# Editing a nanobody against transcription initiation factor IIB

A phenylalanine stood out on a helix near the end of the target, offering its aromatic ring to a nanobody. The target was transcription initiation factor IIB from Nitrososphaerota. All structures and outcomes described here were computed predictions, and none was checked by experiment.

Target sequence: MNIKKGDLAACYRLLVKELDLKIPVVDSVQNVARIASKIGLSEKTKRHAIDILRRAEETKISAGKNPMALAATALYISCVIMGEGHTQRDFAEAANITEVTIRNRYKGLFALIKD

Starting nanobody: QVQLVESGGGSVQAGGSLRLSCAASGYTVSDYLHGWFRQAPGKEREGVAALLGSDGSTYYADSVKGRFTVSLDNAKNTVYLQMNSLKPEDTALYYCAALNFEEDSESGKGTYNYWGQGTQVTVSA

Predicted structure:
């Protein structure tokens, strides 16, 4: 069986694509899960927060910022929108950050909510 | 003192429109996050729409996206929910709510600091 040069290049491009596509999603899910393990949150709220974090990665707004602080803020915003009754303090304590950090991040992340 | 007063509820046939108003006093609407919530009998309260007063960013629940529009009139200190193409499943008691992110988060159990009394929307088939 002869393998053409173009076939090898196509396999290489597929591997790079698979590796690149998985890393940001896994990190976002892990950070959300760590915070949510300390707070009772609906799956709807958790999924909405992950979507915010994906958009933050896509637009590079997350660059250079503490991932746990971003996750806590995205969860707080999602919780407020869904009306699930948790405070900034709840998320700050769960993520080991300050309420000030959440207040500094919320406008930027809220703006990523489309539609 | 802060007060939120909803108005504009009523009965309408499916496909119709209503506009809810949330008149705010005791604060400036541009400083707050505004939420619209609804609760049908025997169901949990759900978030319908939200508007961040400082930059106009909005959120809509999937069930109302494309049909409902939240807006703000600074001159009247009022937040609106325009509801178009209404369906029977939109029947509920609708509440407006407001939150200032800079206020002390220790003041209550809920996420929003202030709530209106609610206005009924009934959509008949």
């Amino acid at each position: 069986m002869n393998i053409k040069k173009g076939d090898l290049a196509a396999c290489y491009r597929l591997l790079v694509k698979e590796l690149d596509l998985k890393i940001p999603v896994v990190d976002s899910v892990q950070n959300v899960a760590r915070i949510a393990s300390k707070i009772g949150l609906s799956e709807k709220t958790k999924r909405h927060a992950i979507d915010i974090l994906r958009r933050a990665e896509e637009t590079k707004i997350s660059a250079g910022k503490n991932p746990m602080a971003l996750a806590a803020t995205a969860l707080y915003i999602s919780c407020v929108i869904m009306g699930e009754g948790h405070t900034q303090r709840d998320f700050a304590e769960a993520a080991n950050i300050t309420e000030v950090t959440i207040r500094n991040r919320y406008k930027g992340l809220f703006a990523l909510i489309k539609d | 003192q802060v007060q939120l007063v909803e108005s504009g509820g009523g009965s309408v046939q499916a496909g119709g429109s209503l506009r809810l108003s949330c008149a705010a006093s005791g604060y400036t609407v541009s400083d707050y996050l505004h939420g619209w919530f609804r609760q049908a009998p025997g169901k949990e309260r759900e978030g319908v729409a939200a508007l961040l007063g400082s930059d106009g960013s909005t959120y809509y629940a999937d069930s109302v996206k494309g049909r409902f529009t939240v807006s703000l009139d600074n001159a009247k200190n009022t937040v609106y929910l325009q509801m178009n193409s209404l369906k029977p499943e939109d029947t509920a008691l609708y509440y407006c709510a407001a939150l200032n992110f800079e206020e002390d988060s220790e003041s209550g159990k809920g996420t929003y600091n202030y709530w209106g009394q609610g206005t009924q929307v009934t959509v008949s088939a």

Numbering runs sequentially along each chain, without an antibody scheme. That phenylalanine, target Phe110, initially lay against binder Leu33 in CDR1 and Leu52 and Ser57 in CDR2, while CDR3 covered target Tyr76, Val80 and Tyr106. Each trial edited the best design so far, called the parent sequence, and was compared with it.

## Trial 1: Phe101→Trp

The Phe101→Trp variant was predicted to bind less strongly and was dropped. In CDR3, Phe101 had rested against target Tyr76 and Tyr106, with its backbone hydrogen-bonded to target Gln88. The variant could not be placed reliably, so its contacts were unknown, but the larger indole may have fitted poorly between the tyrosines.

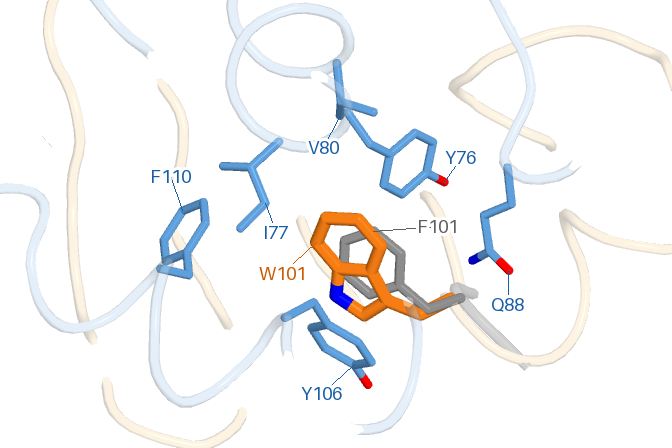
Phe101→Trp near target Tyr76, Gln88 and Tyr106, with the old side chain gray, the new one orange and target residues blue. Each close-up shows one of several predicted models, with close polar atoms joined by dashes; the description keeps to bonds found in a majority of the models.

## Trial 2: Ser57→Arg

Following Ser57→Arg, the nanobody was expected to bind far less tightly, so serine stayed. Ser57 had sat against target Phe110, and no dependable arrangement emerged for the variant. A long, positive side chain may have been hard to accommodate so near target Lys107.

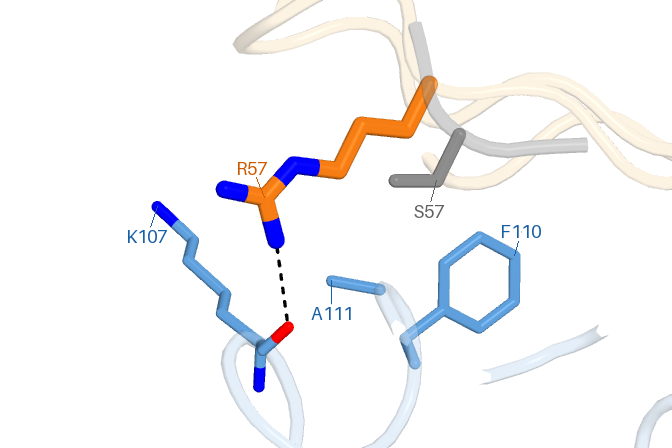
Ser57→Arg with target Lys107, Phe110 and Ala111.

## Trial 3: Asp104→Glu

With Asp104→Glu, modelled binding appeared enhanced, and the edit entered the parent sequence. Asp104 in CDR3 had made no lasting contact. Glu104 hydrogen-bonded to target Tyr76 and to both the side chain and backbone of target Gln88, while leaning on Tyr76 and Thr87. The extra methylene probably helped the carboxylate settle there in this version of the loop, although that did not make glutamate a requirement.

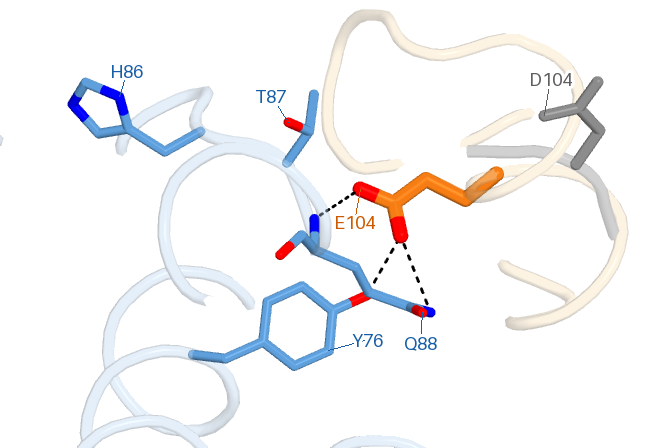
Asp104→Glu with target Tyr76, Thr87 and Gln88, the old binder laid onto the new pose.

## Trial 4: Asp55→Phe

Between Asp55→Phe and the parent sequence, the predicted advantage went to the parent, which was kept. Asp55 in CDR2 had only grazed target Lys107 and Ala111. Phe55 lay against Lys107, and binder Tyr60 gained a backbone hydrogen bond to target Asp115, but binder Leu52 left target Tyr106. The ring may have been a poor exchange for a negative charge near lysine.

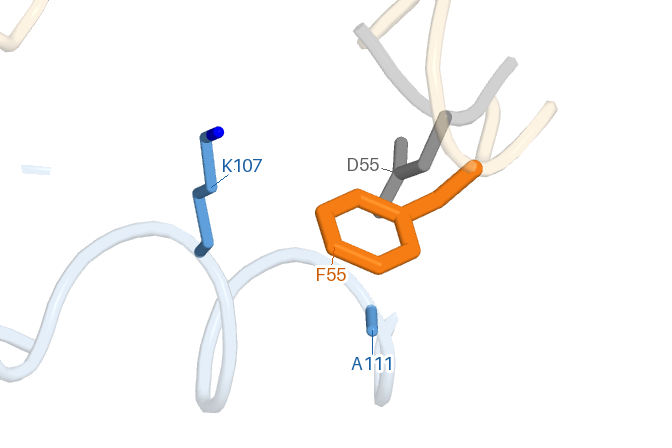
Asp55→Phe beside target Lys107 and Ala111.

## Trial 5: Tyr112→Trp

The model's verdict on Tyr112→Trp was improved binding, and the edit was carried forward. Tyr112 in CDR3 had touched target Val80. Tryptophan kept that contact and added a hydrogen bond to the valine's backbone, plausibly helping because an indole pairs a broad nonpolar face with an NH donor. Binder Thr111 also reached target Tyr76, while binder Leu52 lost target Tyr106.

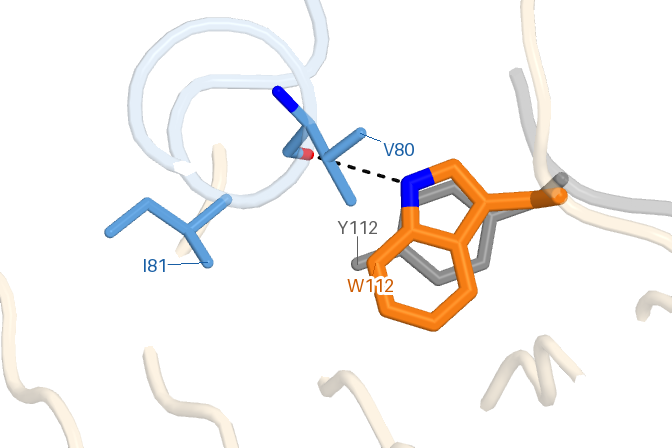
Tyr112→Trp beside target Val80 and Ile81.

## Trial 6: Ser54→Asp + Glu106→Lys + Thr111→Pro

The Ser54→Asp + Glu106→Lys + Thr111→Pro variant was predicted to bind more strongly and became the parent sequence. In CDR2, Asp54 turned a glancing contact with target Lys107 into a salt bridge. In CDR3, Pro111 nestled against target Val80 and Gly85, where threonine had met Tyr76, Val80 and Thr87. Binder position 106 had no steady contact before or after. Binder Thr58 also gained a backbone-to-backbone hydrogen bond with target Asp115. The salt bridge was a plausible contributor, but no edit was tested alone.

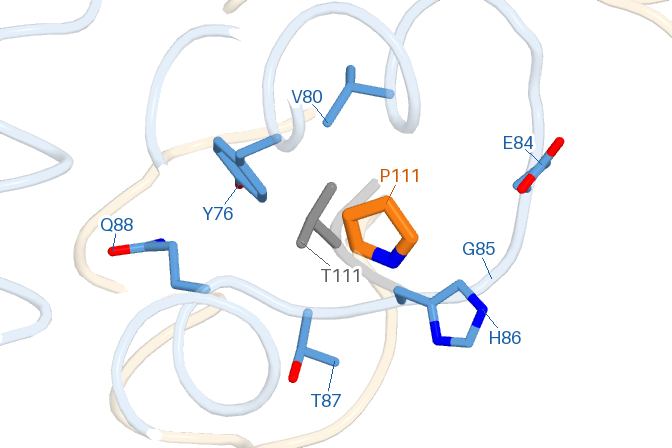
Thr111→Pro with target Tyr76, Val80, Gly85 and Thr87.

## Trial 7: Leu33→Tyr + Tyr59→Phe + Ser105→Gly

Following Leu33→Tyr + Tyr59→Phe + Ser105→Gly, the nanobody was expected to bind much less tightly, and the set was discarded. Position 33 traded target Phe110 for Tyr106. In CDR2, Phe59 kept target Ile81 and Ile113 and added Phe110. In CDR3, Gly105 lost serine's hydrogen bonds to target Arg89, Glu99 and Arg103. That loss and a floppier loop could explain the decline, though the other edits may have shared the blame.

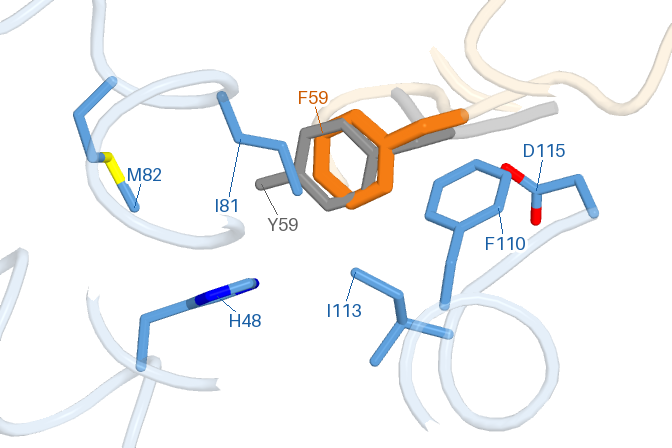
Tyr59→Phe with target Ile81, Phe110 and Ile113.

## Trial 8: Ser105→Thr

With Ser105→Thr, computed binding appeared diminished, so serine remained. Threonine preserved the hydrogen bonds to target Glu99 and Arg103 and pressed against Glu99, but its backbone no longer bonded to target Arg89. Branching close to the main chain probably restricted the loop's shape, so keeping the hydroxyl was not enough.

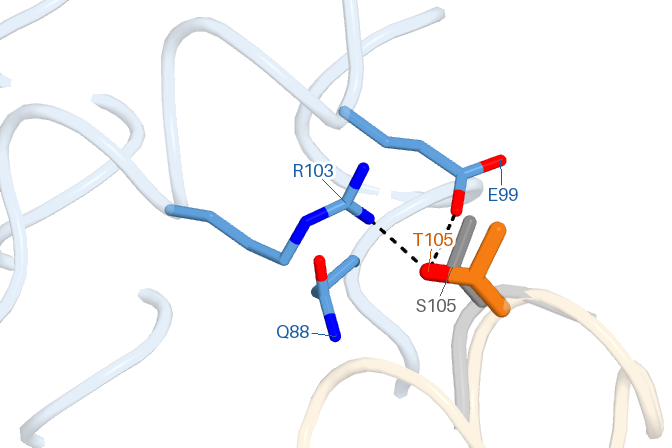
Ser105→Thr near target Gln88, Glu99 and Arg103.

## Trial 9: Phe101→Tyr

When Phe101→Tyr was set against the parent sequence, the prediction favored the parent, which stayed. Tyrosine retained target Gln88, Arg103 and Tyr106 but lost Tyr76. Binder Glu104 also lost a hydrogen bond to target Gln88, and binder Ser105 lost those to target Arg89 and Glu99. Making room for the added hydroxyl apparently disturbed neighboring parts of CDR3.

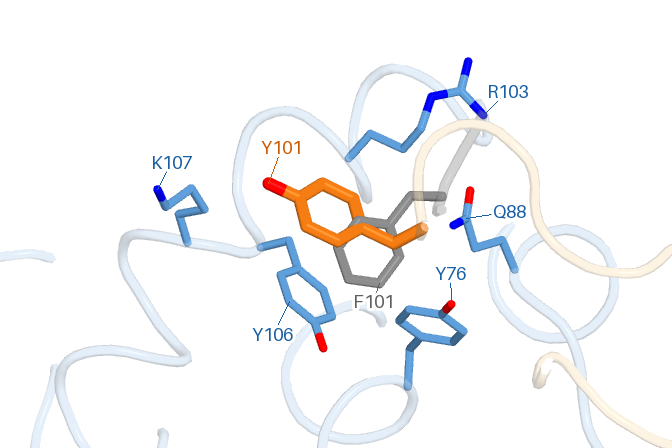
Phe101→Tyr with target Tyr76, Gln88, Arg103 and Tyr106.

## Trial 10: Glu104→Asp + Lys109→His + Trp112→Tyr

For Glu104→Asp + Lys109→His + Trp112→Tyr, the model returned roughly unaltered binding, and the parent sequence stood. Asp104 now held most of glutamate's contacts, although near the like charge of target Glu99. His109 brushed target Gly85 instead of Thr87, and Tyr112 kept the hydrogen bond to the backbone of target Val80. Binder Glu102 gained a salt bridge to target Arg103, perhaps offsetting hydrogen bonds lost by binder Ser105. Undoing two earlier gains at no clear cost suggested that their value depended on the surrounding sequence.

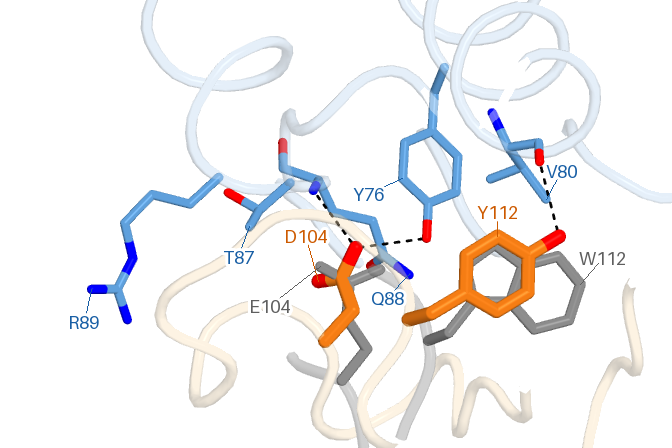
Glu104→Asp + Trp112→Tyr with target Tyr76, Val80, Thr87 and Gln88.

## Trial 11: Phe101→Arg

The Phe101→Arg variant was predicted to bind far less strongly and was rejected. Arginine touched and hydrogen-bonded to target Tyr106 but gave up Tyr76, Gln88 and Arg103. The salt bridge from binder Asp54 to target Lys107 also disappeared. A flexible cation probably suited neither the aromatic surroundings nor the positive charge of target Arg103.

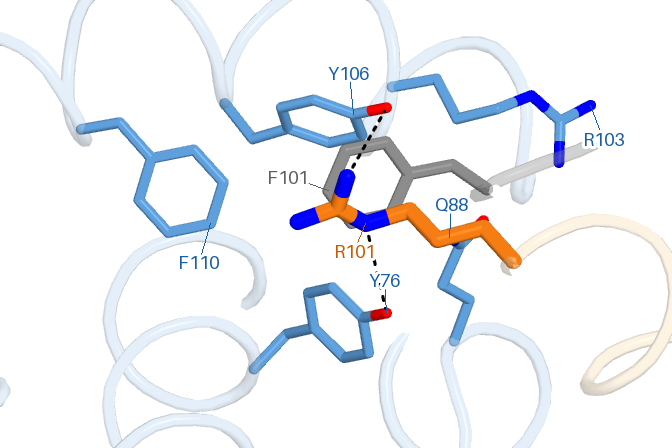
Phe101→Arg among target Tyr76, Arg103 and Tyr106.

## Trial 12: Asp54→Tyr + Phe101→Met + Gly108→Tyr

After Asp54→Tyr + Phe101→Met + Gly108→Tyr, much looser binding was expected, and none of the edits was kept. Tyr54 still met target Lys107 but could not form a salt bridge. Met101 retained target Tyr76, Gln88 and Tyr106 without Arg103, and position 108 in CDR3 remained peripheral. Binder Glu104 also lost its hold on target Tyr76. Removing the charge at 54 and the ring at 101 may both have mattered.

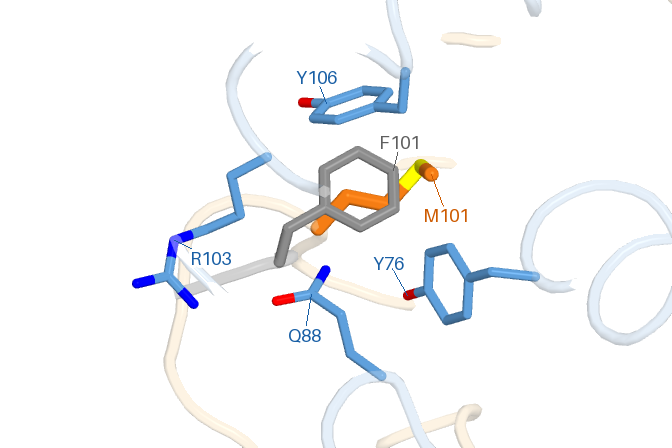
Phe101→Met with target Tyr76, Gln88, Arg103 and Tyr106.

## Trial 13: Lys109→Arg

In the presence of Lys109→Arg, modelled binding appeared essentially unaffected, and lysine was retained. Both side chains merely skimmed target Thr87. Exchanging one positive residue for another at this fringe of CDR3 presumably gave the target little to distinguish.

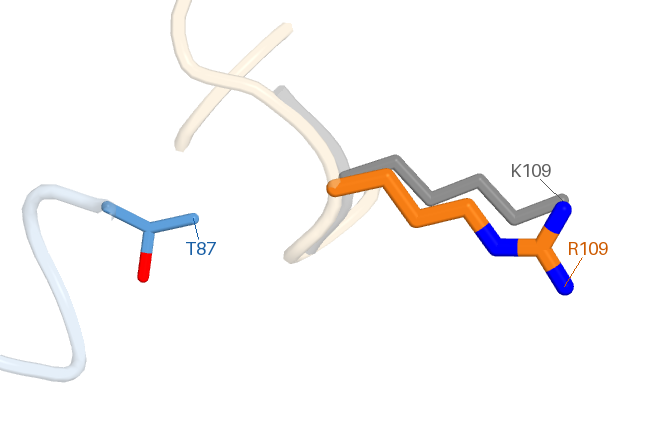
Lys109→Arg beside target Thr87.

## Trial 14: Asp55→Asn + Phe101→Tyr + Pro111→Tyr

Comparing Asp55→Asn + Phe101→Tyr + Pro111→Tyr with the parent sequence gave the parent a large predicted advantage, so it stayed. Asp55 had by then formed a salt bridge with target Lys107, which neutral asparagine lost. Tyr101 again lacked target Tyr76, and Tyr111 gave up proline's fit against target Val80 and Gly85. Binder Thr58 and Tyr60 lost their backbone hydrogen bonds to target Asp115. Phe101→Tyr alone had cost less, suggesting that one or both companion edits added harm.

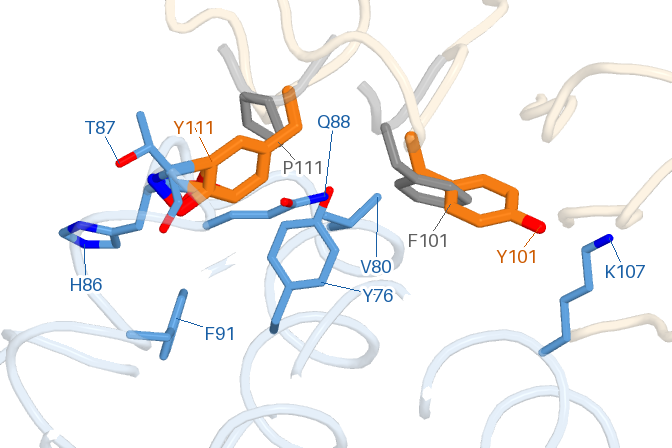
Phe101→Tyr + Pro111→Tyr with target Tyr76, Val80, Gln88 and Lys107.

## Trial 15: Tyr59→Arg

The model's result for Tyr59→Arg was impaired binding, and the edit was dropped. Tyrosine had spanned target Ile81 and Ile113, whereas arginine reached only Ile113. Binder Thr58 and Lys65 lost their respective hydrogen bond and salt bridge to target Asp115. An aromatic ring probably covered the isoleucines better and steadied the adjoining polar contacts.

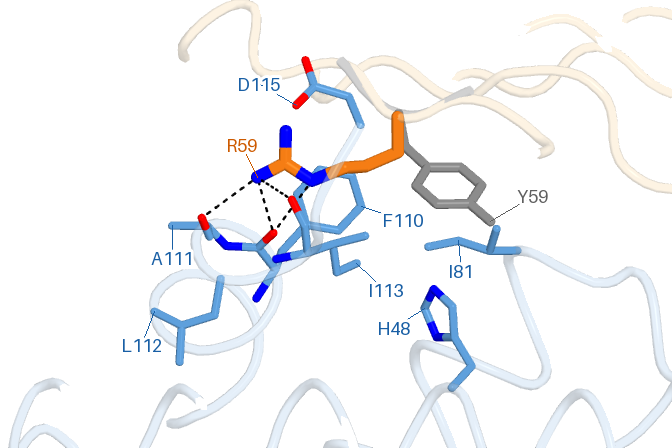
Tyr59→Arg near target Ile81, Ile113 and Asp115.

## Trial 16: Phe101→Asp + Lys109→Arg + Gly110→Arg

The Phe101→Asp + Lys109→Arg + Gly110→Arg variant was predicted to bind much less strongly and was set aside. It yielded no trustworthy complex from which to read contacts. Binder Lys109 and Gly110 had been marginal, and Lys109→Arg alone had changed little. Replacing the ring beside target Tyr76 and Tyr106 with a small acid was the likeliest cause, though losing a flexible glycine could also have hurt.

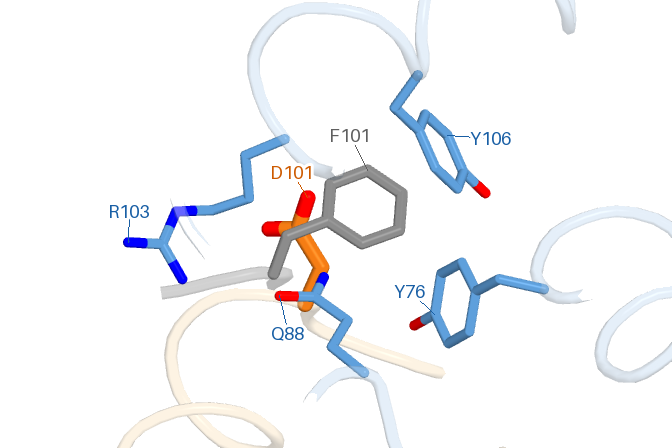
Phe101→Asp among target Tyr76, Gln88, Arg103 and Tyr106.

## Trial 17: Ser57→Leu + Leu99→Glu + Glu102→Gln

Following Ser57→Leu + Leu99→Glu + Glu102→Gln, the nanobody was expected to bind far less tightly, leaving the parent sequence in place. Leu57 kept target Phe110 and exchanged Lys114 for Lys107 and Ala111. In CDR3, the new Glu99 lost leucine's contact with target Val80, while Gln102 hydrogen-bonded to target Arg103, which glutamate had lain against. Binder Leu52 left target Phe110, and binder Asp54 lost its salt bridge. Crowding in CDR2 and a charge beside nonpolar Val80 were both possible causes.

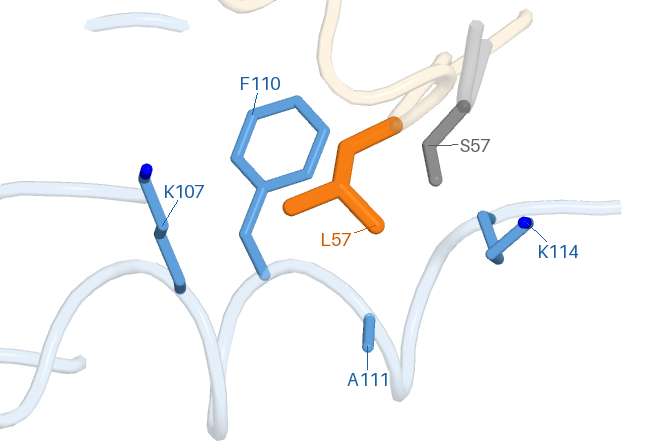
Ser57→Leu with target Lys107, Phe110, Ala111 and Lys114.

## Trial 18: Leu33→Met

With Leu33→Met, predicted binding appeared enhanced, and the edit was kept. Leucine had touched only target Phe110, while methionine also reached Val80 and Tyr106. Binder Pro111 gained contact with target Tyr76 as well. The slender, unbranched side chain probably bridged nonpolar surfaces that neither leucine nor a rigid tyrosine spanned as well.

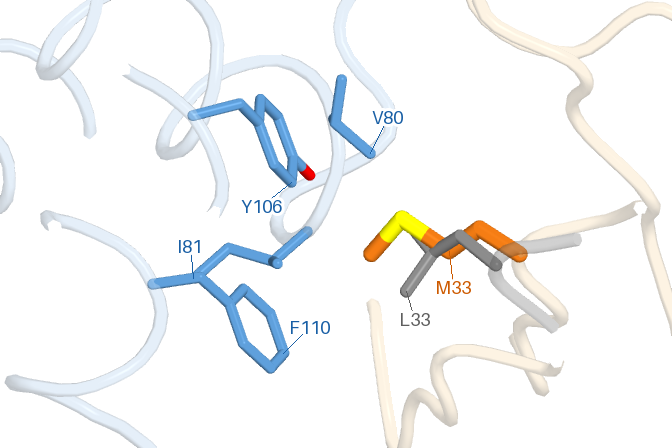
Leu33→Met with target Val80, Tyr106 and Phe110.

## The resulting design

The best design overall carried Leu33→Met + Ser54→Asp + Asp104→Glu + Glu106→Lys + Thr111→Pro + Tyr112→Trp. It was predicted to bind far better than the starting nanobody, with a confidently modelled interface.

Final sequence: QVQLVESGGGSVQAGGSLRLSCAASGYTVSDYMHGWFRQAPGKEREGVAALLGDDGSTYYADSVKGRFTVSLDNAKNTVYLQMNSLKPEDTALYYCAALNFEEESKSGKGPWNYWGQGTQVTVSA

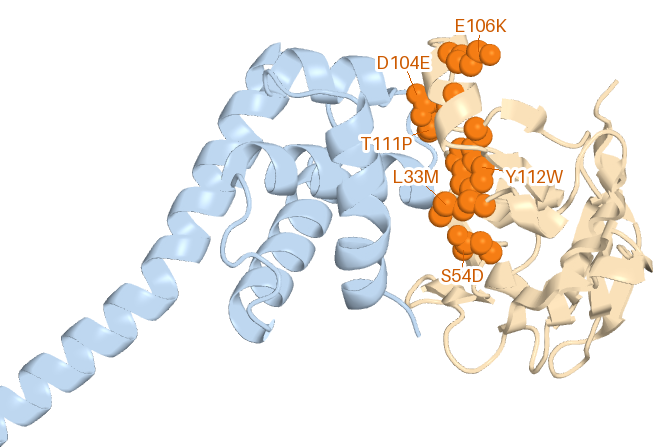
The whole final complex, with the target pale blue, the binder pale orange and side chains that differ from the start as orange spheres.

## What this target wanted from a binder

The predictions favored a nonpolar center over target Tyr76, Val80, Tyr106 and Phe110. Phenylalanine at binder position 101 outdid every replacement tried, and flexible methionine suited position 33. Binder Leu99, Pro111 and an aromatic residue at 112 covered target Val80, while binder Tyr59 covered target Ile81 and Ile113.

Around that center, the favored designs placed binder Asp54 and Asp55 against target Lys107, an acid at 104 against target Tyr76 and Gln88, and serine at 105 against target Glu99 and Arg103. Binder Thr58, Tyr60 and Lys65 held target Asp115.

The predictions argued against extra bulk, a hydroxyl or a charge at binder position 101, arginine at 57 or 59, phenylalanine at 55 and branching at 105. Less directly, the combined edits cautioned against removing the acids that faced target Lys107 or placing a charge against target Val80.